Designing a nanobody against bacterial ribosomal protein uS8

A tryptophan lies on a strand of uS8, a protein of the bacterial small ribosomal subunit, with acidic and basic side chains around it. This patch is the site for our nanobody.

Target sequence: MSMSDPVADLLTRIRNANMRNKDSLELLSSRMKLNIVKVLKDEGFITNWELDEKGKFPQLRIWLKYVDDLPVIREIKRISKPGLRLYTKGKDCKPVLNGQGISILSTSKGIMSDRQCRNDNIGGEVLCTVC

Starting nanobody: AVQLQASGGGFVQPGGSLRLSCAASGFTFSLYSMGWFRQAPGKEREFVSYIRARRGTTYYADSVKGRFTISRDNSKNTVYLQMNSLRAEDTATYYCAKLRDDGDMTSESAVEYWGQGTQVTVSS

Structure prediction before any mutation:
Amino acid sequence: MSMSDPVADLLTRIRNANMRNKDSLELLSSRMKLNIVKVLKDEGFITNWELDEKGKFPQLRIWLKYVDDLPVIREIKRISKPGLRLYTKGKDCKPVLNGQGISILSTSKGIMSDRQCRNDNIGGEVLCTVC
Amino acid sequence: AVQLQASGGGFVQPGGSLRLSCAASGFTFSLYSMGWFRQAPGKEREFVSYIRARRGTTYYADSVKGRFTISRDNSKNTVYLQMNSLRAEDTATYYCAKLRDDGDMTSESAVEYWGQGTQVTVSS
């Protein structure tokens, strides 16, 4: 049941690890999870990530980011769900918290931030928001 | 491939000092917490010290507090154990360890990779 929404699984595990003040977390990788994590790294919400492909099941490790012992990710919310998909156009993609947060979208050109969607004028499904 | 090469062991008199080094390769050293464990003959391997990747926070087994100091140099991919006021009870093979941050880092279950040991002998 938990694998029916791998995006929700990823966000929950990040939220839980931040609440426990952990340096890192590890979970089963997928293409969607990895691409979301790449956006988080590029936008400065996590310190780093690694993909371990040595075993039968690839593992994704994520190093969480803290400033003064407070998580950089304050809130992370699943937006589009399997039963309710939410889409936006690139020119209509609004900044989260006046640019202090981001939206992460699935587009025809891949997983990207709302900022990149506006720059490229490309729309997509809004997967989650992060602030 | 991950490699952890421990060195600096040897023979020393009680009250003496040794500095162990563990050179690491095959992974991004600065992201990982590192630790030292030891095993005396006929005994279980036991925790000595760890140093976290984030902020370099340290932790020590009660038996070595105040005598041992763990440190790291990310520019050299090396973790150190300065051992002062050595006692006969410190005689053991010392192992460097690459740790995961998902539990009790004083437990062997947190060890992702063991280095080759280096022998420390405190003769009395």

All structures and binding outcomes here are computed, not measured. Numbering runs sequentially along each chain, with no antibody scheme. Every mutation is in the binder, and each variant is built from and compared with the best design so far, the incumbent.

How would L31->V/R54->K/G103->S change the binder's engagement with the target?

Prediction: It weakens engagement greatly. In the incumbent, L31 of CDR1 rests against target N48 and W63, the site's tryptophan. R54 of CDR2 forms salt bridges with target D23 and D69 and lies against Y66, while G103 of CDR3 grazes target K22. The variant cannot be placed reliably, so its contacts are unknown, but valine's shorter reach and the loss of arginine's broad charged group may both matter.

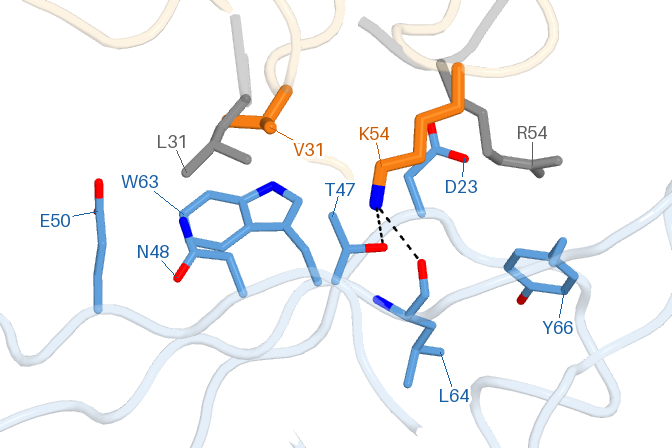
R54->K and L31->V near target D23, N48, W63 and Y66, with old side chains gray, new ones orange and target residues blue. These views use one predicted model apiece and draw its polar contacts as dashes; the description keeps to bonds found in a majority of the models.

Is this binder improved by R52->H/R54->N?

Prediction: It appears not; binding worsens sharply. Both CDR2 arginines pair with target D23, and no dependable binding mode emerges without them. Their largely neutral replacements probably leave that acid short of partners.

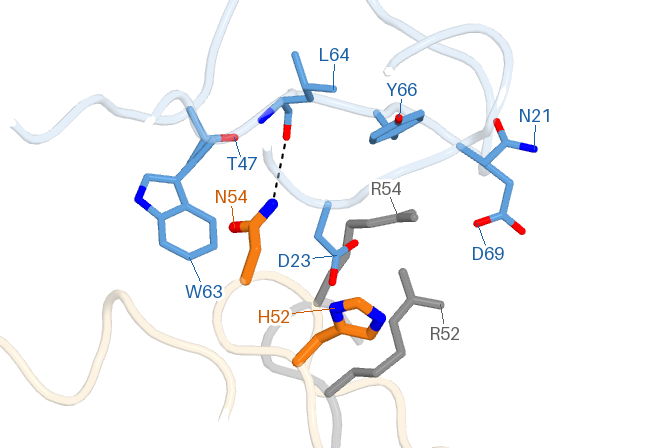
R54->N and R52->H near target D23, Y66 and D69.

Is the effect of L31->S/R54->Y/D102->G on affinity enhancing, neutral or detrimental?

Prediction: Strongly detrimental. Serine offers less surface for target W63, and tyrosine cannot replace R54's salt bridges. Binder D102 only brushes target K22, so its loss seems a less likely cause, although the variant's placement is uncertain.

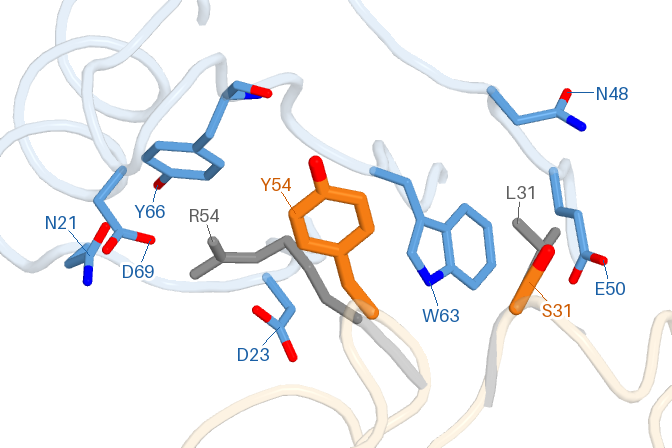
R54->Y and L31->S, laid onto the incumbent's pose, near target D23, W63, Y66 and D69.

Does the binder bind better with L31->F/L99->I/D101->N?

Prediction: No, worse. Binder L99 has no lasting target contact, whereas D101 lies against target D23 and hydrogen bonds to its backbone despite their shared charge. Asparagine would remove that repulsion, but phenylalanine may be too bulky beside target W63. Without a trustworthy structure, the cause stays open.

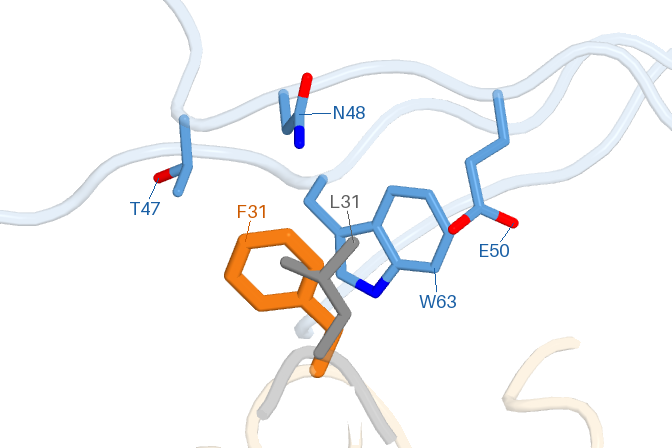
L31->F near target N48, E50 and W63.

Is the L31->F/R52->S variant an improvement on the incumbent?

Prediction: No, a long step backward. The binder finds no convincing position. Serine cannot keep R52's salt bridge to target D23, which may compound a poor fit of phenylalanine at 31.

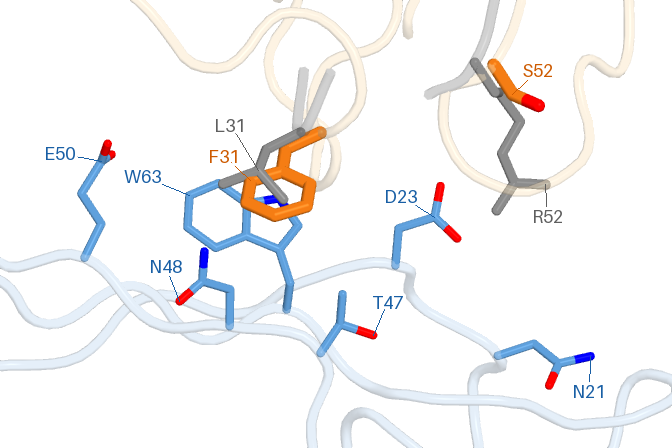
L31->F and R52->S near target D23, N48 and W63.

How would Y32->L/D102->E change engagement?

Prediction: It weakens engagement greatly. Y32 of CDR1 hydrogen bonds to target E50 and R61 and presses against both, as well as W63. Leucine has neither the ring nor the hydroxyl, a plausible reason why the variant has no well-defined pose.

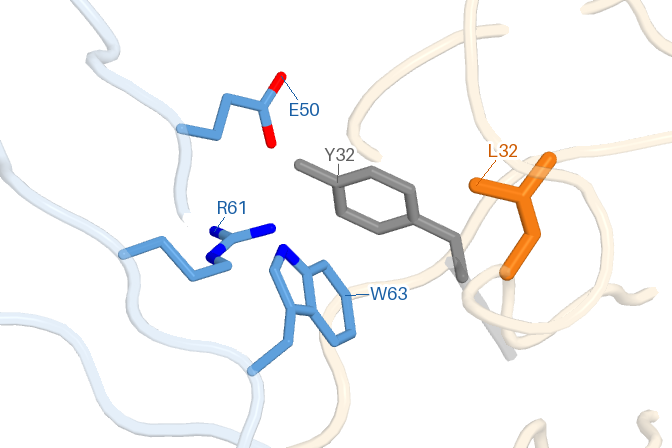
Y32->L near target E50, R61 and W63.

Is this binder improved by T28->N/S33->N?

Prediction: It appears so, and this variant becomes the incumbent. T28's hydrogen bond to target E50 gives way to faint contact with N48 and E50. Position 33 skims target D23 before and after, and binder R54 loses its salt bridge to target D69. These contacts do not explain the gain.

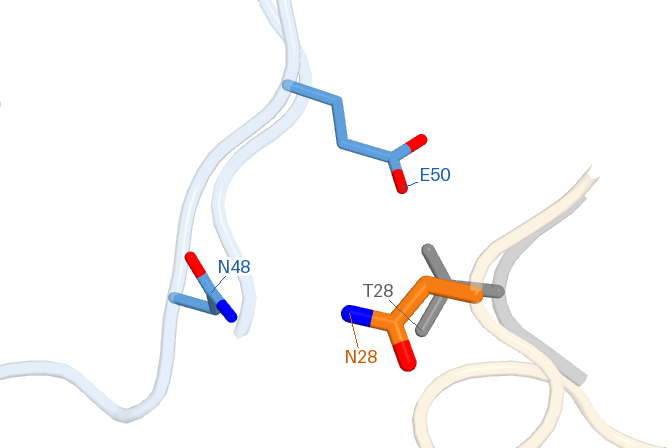
T28->N near target N48 and E50.

Is L31->F/N33->P enhancing, neutral or detrimental for affinity?

Prediction: Strongly detrimental. Phenylalanine again replaces the leucine beside target W63. Binder N33 hardly meets the target, but proline could distort CDR1 right next to Y32. Both ideas are inferences, since the complex is poorly defined.

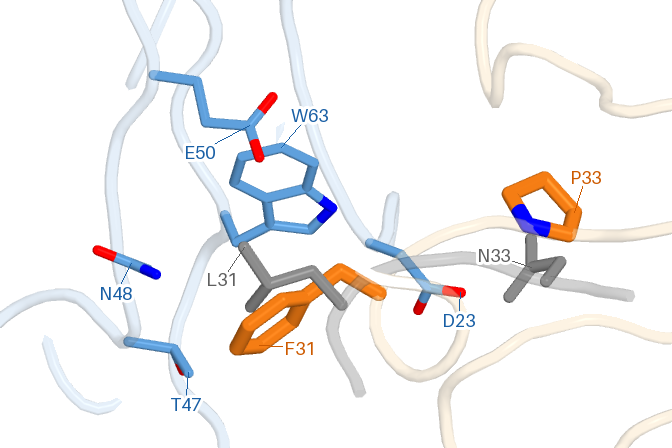
L31->F and N33->P near target D23, N48 and W63.

Does the binder bind better with L31->T/Y32->D/R54->Y?

Prediction: No, far worse. The side chains that cover target W63 shrink, and R54's salt bridge to target D23 becomes impossible. No reliable pose results; aspartate at 32 might also repel target E50.

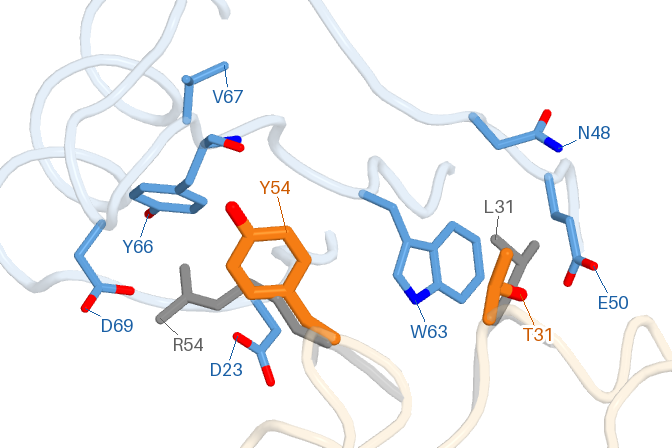
R54->Y and L31->T, laid onto the incumbent's pose, near target D23, W63 and Y66.

Is the Y32->F/D101->E variant an improvement on the incumbent?

Prediction: No, a long step backward. Phenylalanine keeps the ring but lacks the hydroxyl for hydrogen bonding to target E50 and R61. Glutamate lengthens a residue that sits against target D23 and bonds to the backbone of S24. Either modest change could explain why the binder's position becomes uncertain.

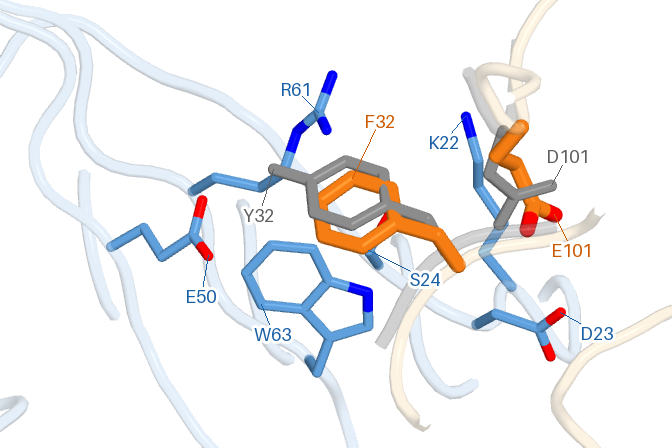
D101->E and Y32->F near target D23, S24, E50 and R61.

How would L31->I/R100->W/T106->S change engagement?

Prediction: It strengthens engagement, and all three mutations carry forward. Binder R100 holds a positive charge near target R61, whereas W100 spreads over target S24, L25, E26, R61 and W63. Trading repulsion for broad packing is the likeliest benefit, though it is not tested alone. I31 keeps the packing and backbone hydrogen bond with target W63 and leans on E50 instead of N48. Position 106 has no steady contact either way. Elsewhere, binder R54 regains its bridge to target D69, and binder E112 comes near the like-charged target D52.

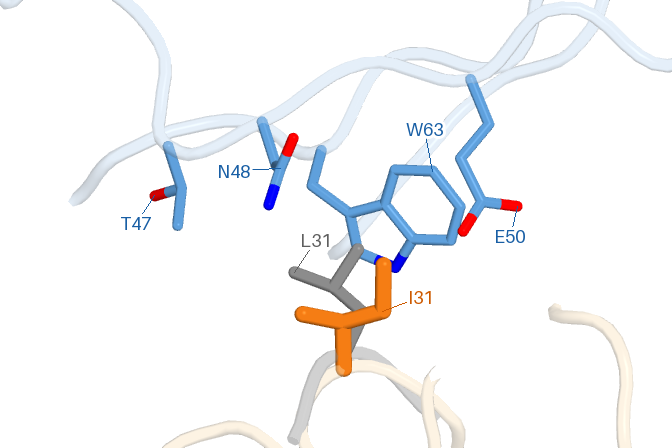
L31->I near target N48, E50 and W63.

Is this binder improved by I31->L/W100->R?

Prediction: It appears not; binding worsens. L31 returns to target N48, and R100 makes no lasting contact in place of the tryptophan's packing. Because S106 remains, this reversal suggests that the previous gain comes from I31, W100 or both.

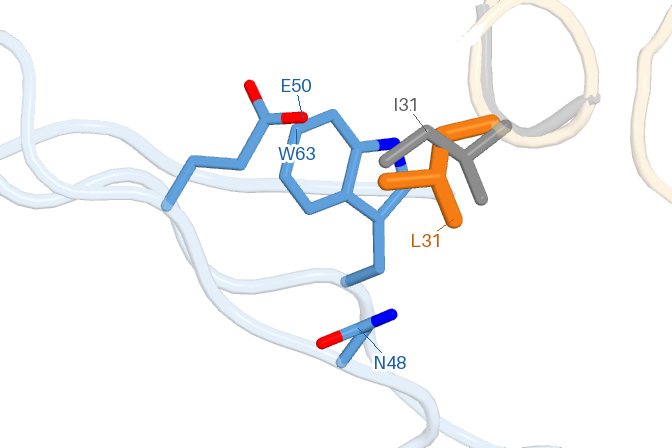
I31->L near target N48, E50 and W63.

Is A53->V/G103->D enhancing, neutral or detrimental for affinity?

Prediction: Enhancing, and both mutations join the incumbent. Where glycine makes no steady contact, D103 forms salt bridges with target R20, on a helix, and K22, in the adjoining loop. Binder R54 also gains hydrogen bonds to target N21, and binder D102 bonds to the backbone of target S24. Charge pairing probably helps, though V53, which like alanine stays off the target, could contribute indirectly.

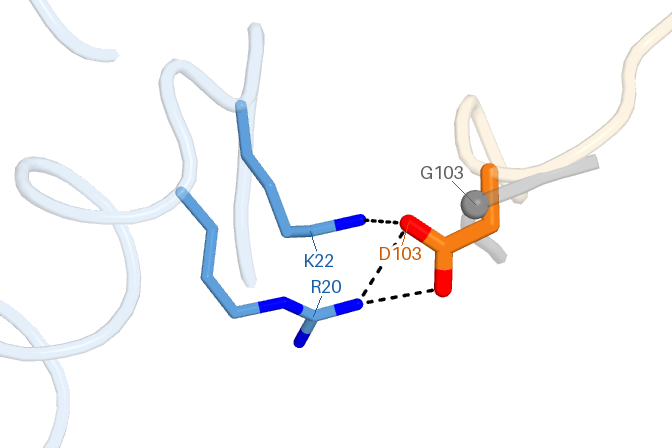
G103->D near target R20 and K22.

Does the binder bind better with Y32->L/E112->T?

Prediction: No, far worse. Target R61 takes a hydrogen bond from binder Y32 and a salt bridge from binder E112. Removing both partners, along with the ring against target W63, may be why no credible pose is found.

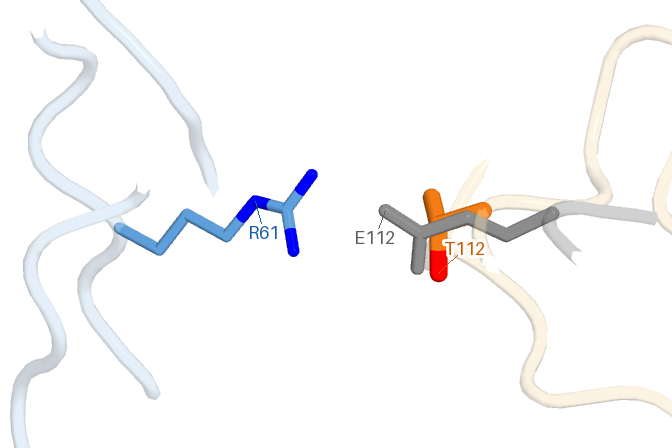
E112->T near target R61.

Is the W100->Y/Y113->E variant an improvement on the incumbent?

Prediction: No, a step backward. Y100 still meets target E26 and R61 and adds a hydrogen bond to the L25 backbone, but no longer packs against S24, L25 or W63. Binder D102 loses its bond to target S24, and position 113 its slight touch on target K54. The smaller ring is a likely cause, though E113 may share in the effect.

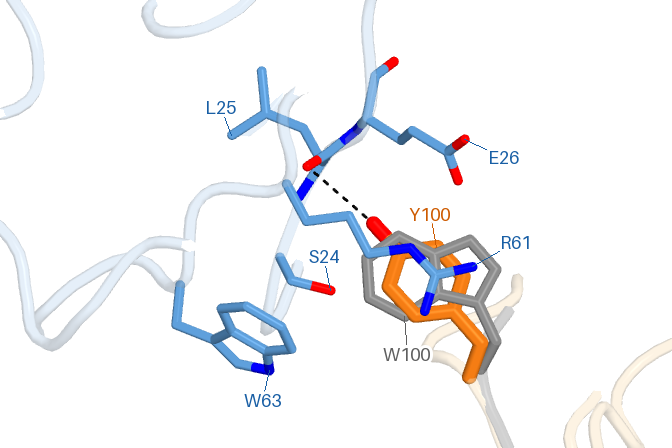
W100->Y near target S24, L25, E26, R61 and W63.

The best design overall carries T28->N/L31->I/S33->N/A53->V/R100->W/G103->D/T106->S. It is predicted to bind far better than the start, through a confidently modelled interface.

Final nanobody: AVQLQASGGGFVQPGGSLRLSCAASGFNFSIYNMGWFRQAPGKEREFVSYIRVRRGTTYYADSVKGRFTISRDNSKNTVYLQMNSLRAEDTATYYCAKLWDDDDMSSESAVEYWGQGTQVTVSS

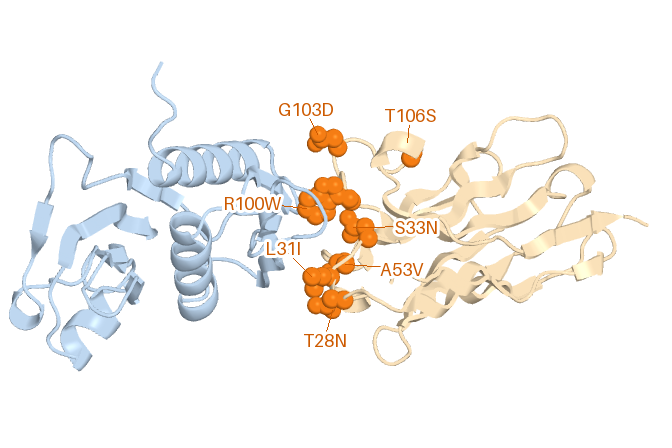
The final complex, with the target pale blue, the binder pale orange and side chains that differ from the start as orange spheres.

What does this target want? On the strands around target W63, the predictions favor isoleucine at binder position 31, tyrosine at 32 to bond with target E50 and R61, and the broad ring of tryptophan at 100. Around that core they favor matched charges: binder R52 and R54 against target D23, with R54 also reaching D69; aspartates at binder positions 101 to 103 against target K22, with D103 also reaching R20; and binder E112 against target R61.

They disfavor replacing Y32 or the arginines at 52 and 54, putting a small, polar or aromatic side chain at 31, and using arginine or tyrosine at 100. Since every variant combines mutations, these preferences are inferred from patterns across variants, and the share owed to any single residue remains uncertain.